The starting design was a 114-residue nanobody directed at a sulfurtransferase TusA family protein from a Candidatus Bathyarchaeota archaeon. Nothing was measured experimentally: all structures and binding effects were computational predictions.

Target sequence: MDRLILDARGKMCPWPVLLTSEKLKTIDSGALIEVIVDYPPAKENVVRFAEMKGHVVVDVKEENGQWRIIIKKS

Starting nanobody: QVQLVESGGGLVQAGGSLRLSCAASGSISPYALLGWYRQAPGKQRELVAAIFSDGEAAYADSVKGRFTLSRDNAKNTVYLQMNSLKPEDTAVYYCNVDSPYDYWGQGTQVTVSS

In silico complex, binder last:
């Protein structure tokens, strides 16, 4: 599946969740989005938000203090 | 289902203050995204302020220092204190709760006269 990249590095909470929420509204069910954050609370919040919405967090990849959160829109 | 009840809008002179309230009925996730958006005539809806869970609020640059968002988790209510109002703040203000569906209030008119 193709996926869009949302770069939320440098953003303090709740901006990563807010940006994720807005981006998810622009894509179709079944599409993938990759959210990039560099702040540990933001990683947890984006995951919790996506799951609360009923989306699937396919993977969370950690690299050099950054997280790439792969979300499939249900 | 969630219903949103907005109040507090109205007409005010520039420099004045208003306090908006949005009470959500029904069950809301502790991971809900809550906030206020506004739409002026002929413009797209824009973020005013939002909060996720029990964290810090985010504000649009145009309202920072003038608007304060707060919430009462026990009542599932958010408040928007609007100080130092300007004519450019004139808009319909919408309460938004994203939990798990994206719920919107009917809007409340805020008009700031010069």

Numbering runs sequentially along each chain, not by an antibody scheme. The nanobody lay against a mostly helical surface. Its L33, L47, A50, F52 and A58 covered a hydrophobic patch formed by the target's P14, W15, V17, L18 and F49. CDR1 rested on the target's R48 and M52, framework Y37 hydrogen-bonded to its E22, and CDR3 aspartates paired with its K25 and K53. Each step mutated the incumbent, the best design so far. Mutated positions always belong to the binder, and the residues they touch to the target.

The first step was L33→M + F52→Q. L33 had packed on V17 and L18, and F52 on V17, N45 and F49. The pair seemed to leave predicted affinity lower. No reliable pose emerged; a polar amide may have suited the patch poorly, though the methionine could have shared the blame.

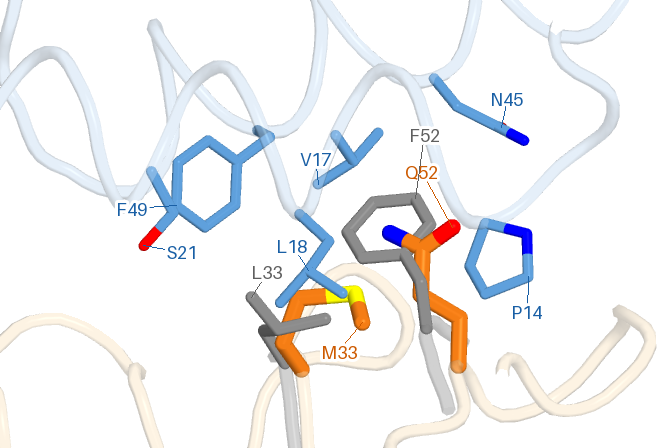
L33→M + F52→Q near target V17, L18, N45 and F49, with old side chains gray, new ones orange and target residues blue. Only one of the repeated predictions is pictured each time, with dashes for its possible hydrogen bonds; only those that persist from model to model count as bonds in the text.

Next, F52→Y added a hydroxyl to the ring lying on V17, N45 and F49. Relative to the incumbent, predicted binding deteriorated. The variant could not be placed with confidence, so no contacts explained the loss.

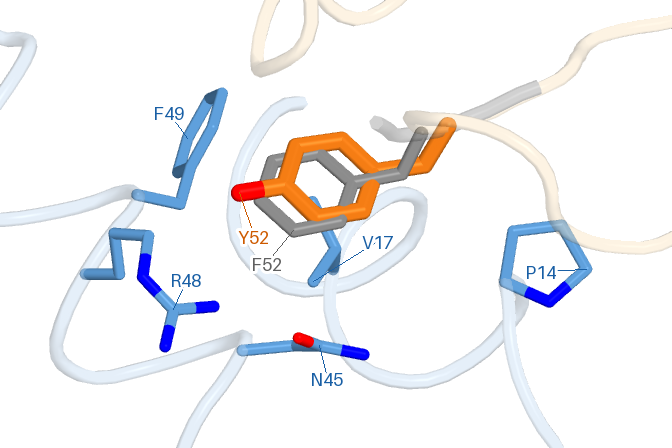
F52→Y beside target V17, N45, R48 and F49.

In L33→F + E56→V + S99→A, the leucine had sat on V17 and L18, while E56 had grazed C13 and P14, and S99 had grazed M52. The combination strongly disfavored binding in the model. Its pose was uncertain. Crowding by the phenylalanine was one possible cause, but no mutation was tested separately.

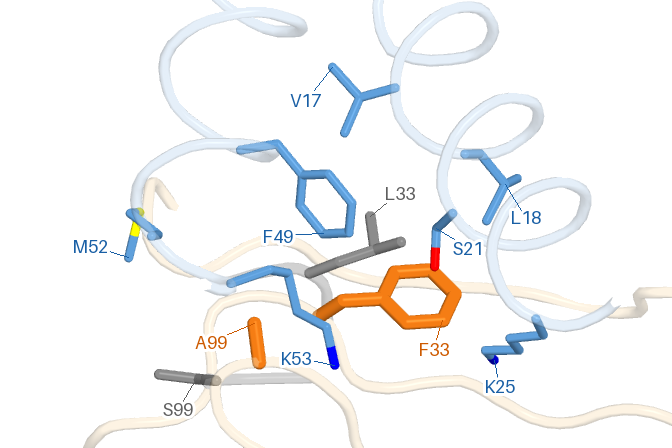
L33→F and S99→A with target V17, L18, F49 and M52.

F52→L + A57→I replaced the ring on V17, N45 and F49 and an alanine at the fringe of P14. Set against the incumbent, the variant was predicted to be inferior. Without a dependable pose, lost aromatic surface and added bulk both remained candidate explanations.

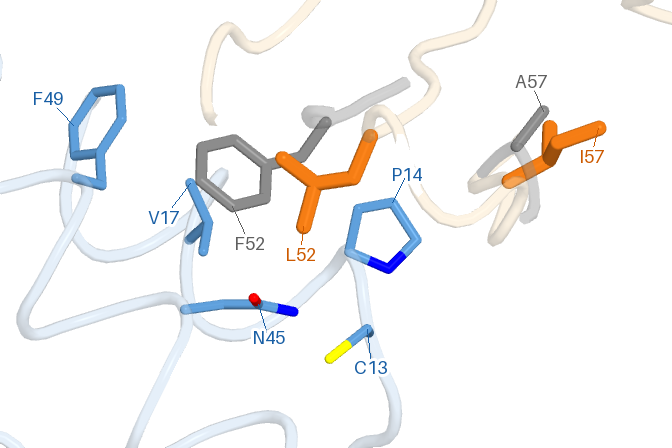
F52→L + A57→I near target P14, V17, N45 and F49.

Then came Y31→D + F52→Y + D98→E. Y31 had packed on R48 and M52, and F52 on V17, N45 and F49; D98 had hydrogen-bonded to S21, packed on F49 and formed a salt bridge with K53. Given these mutations, the binder was expected to bind better, and it became the incumbent. All three positions kept their contacts. In addition, D31 paired with R48, Y52 hydrogen-bonded to the F49 backbone, and the longer E98 reached K25, while the binder's P100 settled against K53. Charge complementarity plausibly helped. Since F52→Y alone had lost ground, any benefit from it apparently depended on its companions.

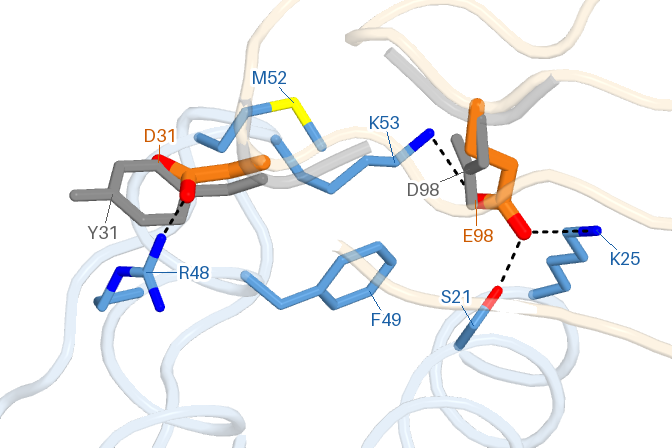
D98→E and Y31→D with target S21, K25, R48 and K53.

Y59→V + E98→D + P100→D altered a tyrosine skimming W15, the glutamate linking S21, K25 and K53, and a proline packed on M52 and K53. Here the computed consequence was that binding roughly held, and the incumbent stayed. V59 still skimmed W15, D98 lost K25, D100 made only faint contact, and the binder's L33 left F49. The backbone hydrogen bond to K53 passed from position 100 to S99, which may have offset some of the losses.

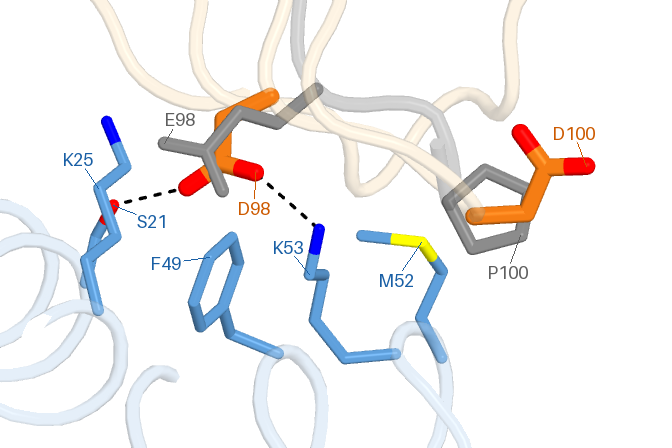
E98→D and P100→D near target S21, K25, M52 and K53.

A32→W + D54→Y + S99→F put aromatic rings at marginal positions: A32 and S99 had brushed M52, and D54 had brushed N45. This appeared to leave predicted affinity far lower. No convincing complex formed, perhaps because there was too little room for so much bulk.

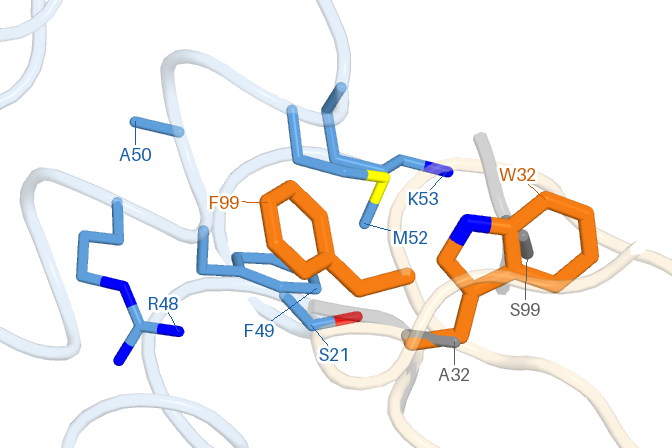
S99→F and A32→W, laid onto the earlier design's pose, near target R48, F49, M52 and K53.

In D31→L + E56→Y, the aspartate had paired with R48 and packed on M52, whereas E56 had hardly met P14. Computed binding deteriorated sharply against the incumbent. The pose was unresolved; leucine could not have kept the salt bridge, but the tyrosine might also have contributed.

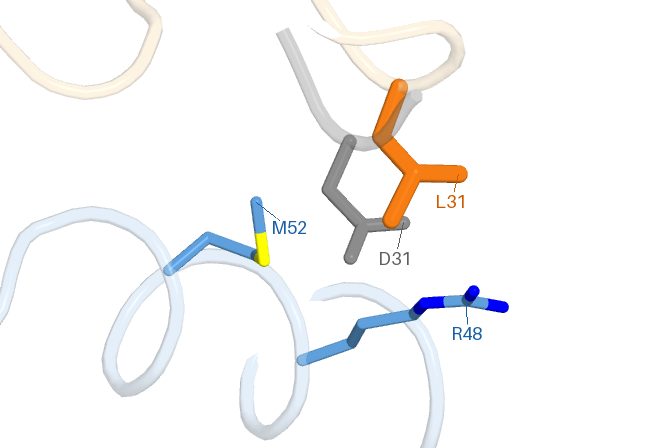
D31→L beside target R48 and M52.

D31→Y + Y101→D exchanged the same R48 partner along with a tyrosine at the edge of K53. Together they disfavored modelled binding. Y31 packed on R48 without a salt bridge or M52 contact, and D101 remained peripheral. An acid merely near a lysine seemingly could not replace an established charge pair.

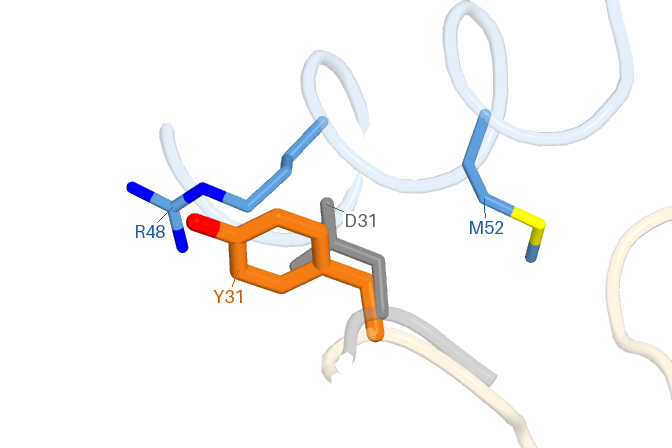
D31→Y against target R48 and M52.

Y52→I + A58→V replaced the tyrosine that packed on V17, N45 and F49 and bonded to the F49 backbone, plus an alanine resting on P14 and W15. Compared with the incumbent, predicted binding was far inferior. No trustworthy pose was found. Isoleucine lacked both ring and hydroxyl, and valine may have crowded its neighbors.

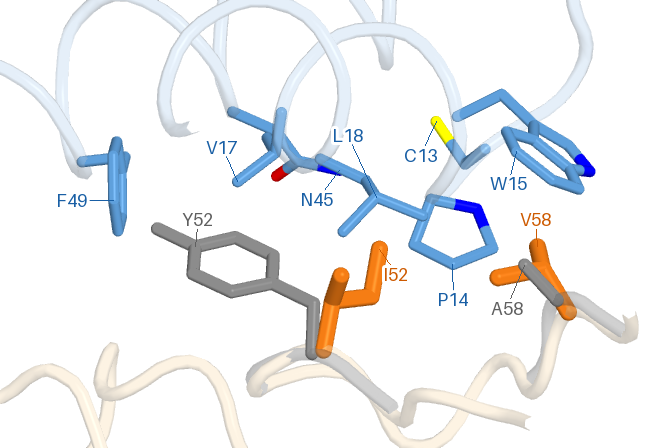
Y52→I + A58→V, laid onto the earlier design's pose, near target P14, W15, V17 and F49.

Y52→T changed only that tyrosine on V17, N45 and F49. With it, the binder was expected to bind worse. T52 packed on P14 alone, and the binder's L33 lost F49. A hydroxyl on so short a side chain presumably could not reach the tyrosine's partners.

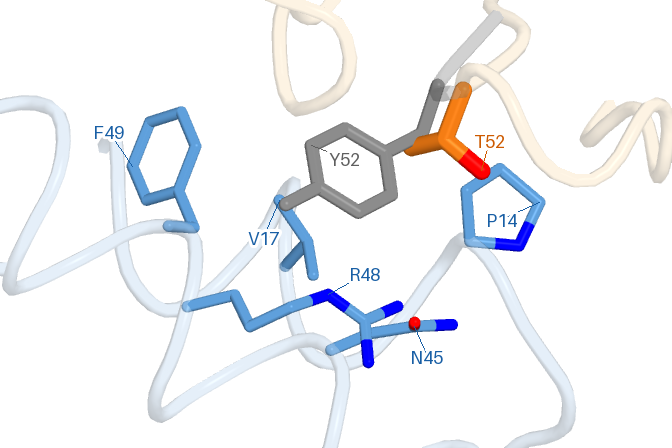
Y52→T with target P14, V17, N45 and F49.

E56→P replaced a CDR2 glutamate that had scarcely reached P14. The predicted consequence was improved binding, and the variant became the incumbent. P56 packed on C13, in a target loop. A compact nonpolar ring probably suited this spot better than an unpaired charge, and may also have stiffened CDR2.

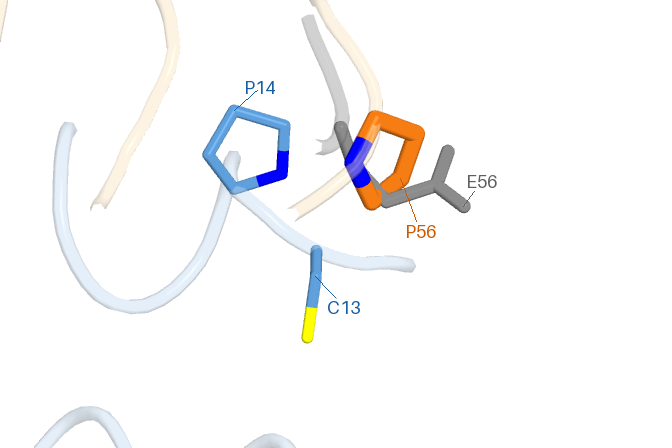
E56→P beside target C13 and P14.

E98→Y exchanged the acid that hydrogen-bonded to S21 and bridged K25 and K53. It appeared to leave predicted affinity much lower. The model gave no firm pose. Because aspartate had been tolerated here, the likely trouble was lost charge, added bulk or both.

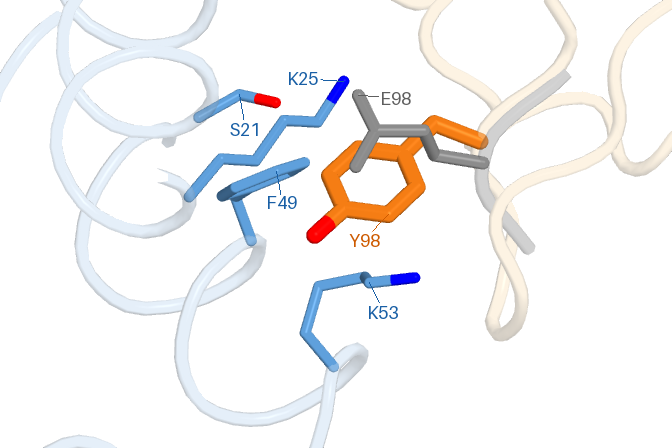
E98→Y among target S21, K25, F49 and K53.

D102→Y replaced the other CDR3 acid paired with K25. Relative to the incumbent, modelled binding declined. Y102 packed on K25, but the salt bridge was gone, as was the one from the binder's E98 to that lysine. Packing was apparently a poor substitute for charge pairing.

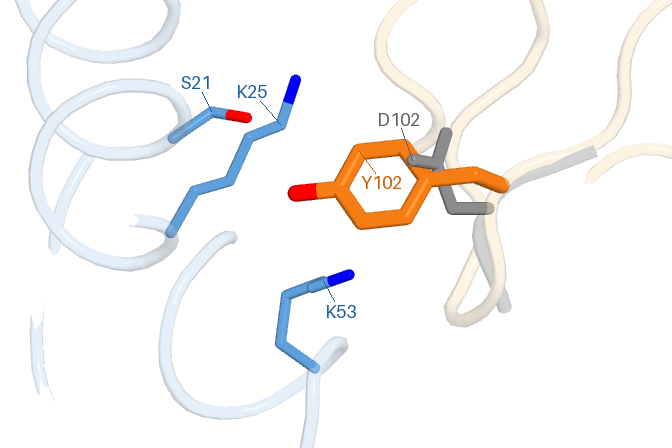
D102→Y near target S21, K25 and K53.

Y52→R put a long, charged side chain in place of the ring on V17, N45 and F49. The mutation disfavored binding in the prediction. R52 packed on P14, V17 and N45 and hydrogen-bonded to N45, but lost F49 entirely. That loss, and perhaps a positive charge near R48, seemed to outweigh the new bond.

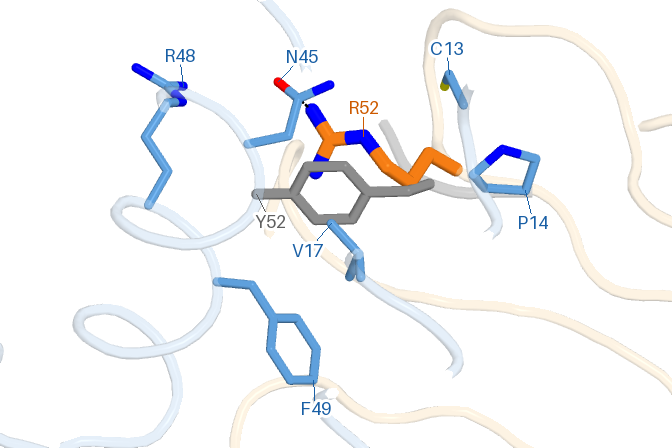
Y52→R with target P14, V17, N45, R48 and F49.

In L33→T + Y52→D + Y59→S, L33 had covered V17, L18 and F49, Y52 had covered V17, N45 and F49, and Y59 had skimmed W15. Against the incumbent, the variant's computed binding proved far inferior. It had no credible pose, probably because smaller polar residues stripped the hydrophobic patch of its cover.

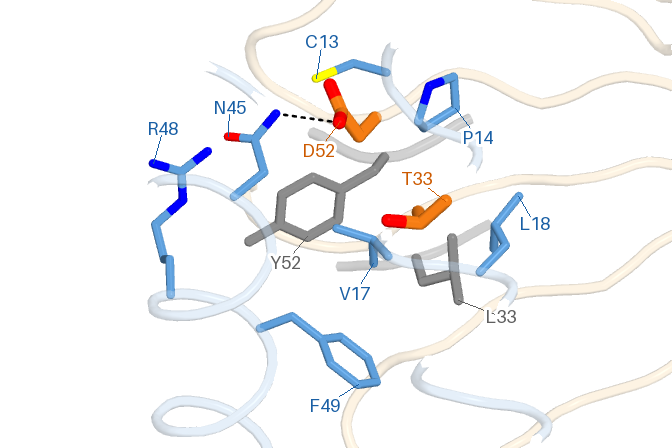
Y52→D and L33→T near target V17, L18, N45 and F49.

D31→Y was then made alone, replacing the aspartate that paired with R48 and packed on M52. So altered, the binder was expected to bind far worse. Y31 kept only packing on R48. This isolated position 31 and suggested that, in this background, the small acid mattered considerably.

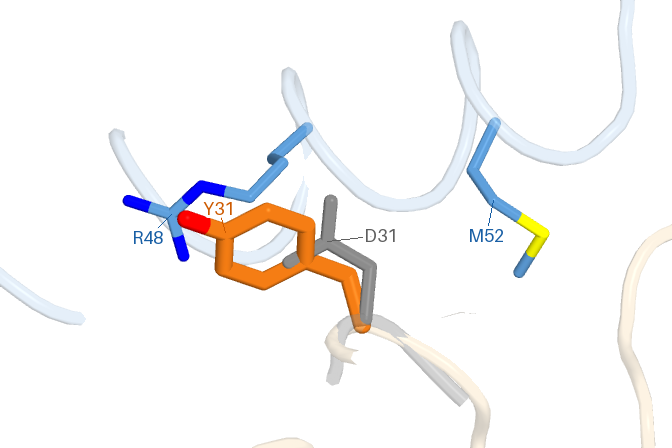
D31→Y beside target R48 and M52.

P30→S + A58→G changed a proline with no steady target contact and the alanine on P14 and W15. The computed consequence was better binding, making this the incumbent. S30 only brushed R48, and G58 lay more loosely by P14 and W15. These contacts did not explain the gain, and neither mutation could be credited alone.

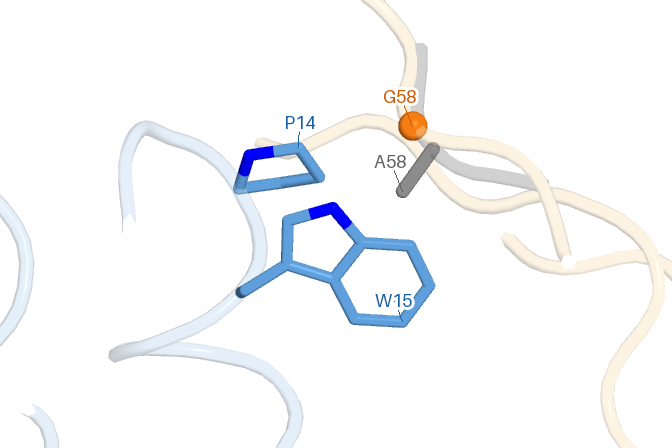
A58→G beside target P14 and W15.

That design was the best overall, carrying P30→S + Y31→D + F52→Y + E56→P + A58→G + D98→E. It was predicted to bind far better than the start, with moderate confidence in the interface. In its model, the binder's S53 hydrogen-bonded to R48, while D31 packed on R48 and M52 without a clear salt bridge.

Final nanobody: QVQLVESGGGLVQAGGSLRLSCAASGSISSDALLGWYRQAPGKQRELVAAIYSDGPAGYADSVKGRFTLSRDNAKNTVYLQMNSLKPEDTAVYYCNVESPYDYWGQGTQVTVSS

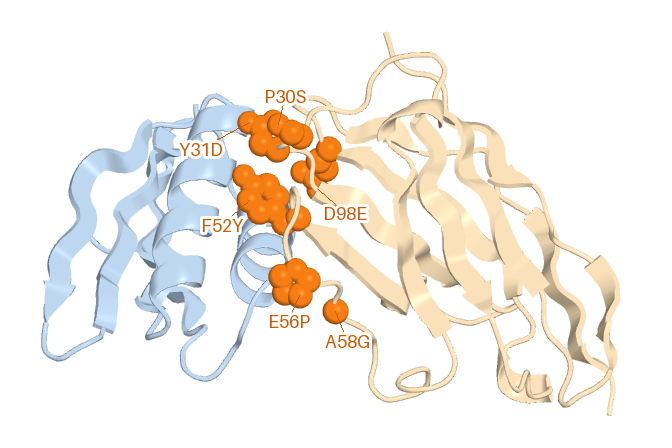
The whole final complex, with the target pale blue, the binder pale orange and side chains that differ from the start as orange spheres.

For this target, the predictions favored a hydrophobic center flanked by acids. The binder's L33, L47 and A50 covered the target's W15, V17, L18 and F49, although none was varied alone. Position 52 favored an aromatic ring, with tyrosine succeeding only alongside D31 and E98. Small acidic side chains suited position 31 by the target's R48, position 98 by its S21, K25 and K53, and position 102 by its K25. Proline suited position 56 against the target's C13, whereas the binder's P100 appeared replaceable, at least in combination. The predictions argued against trading those acids for aromatics, putting short or charged residues at 52, and loading several marginal positions with bulky rings.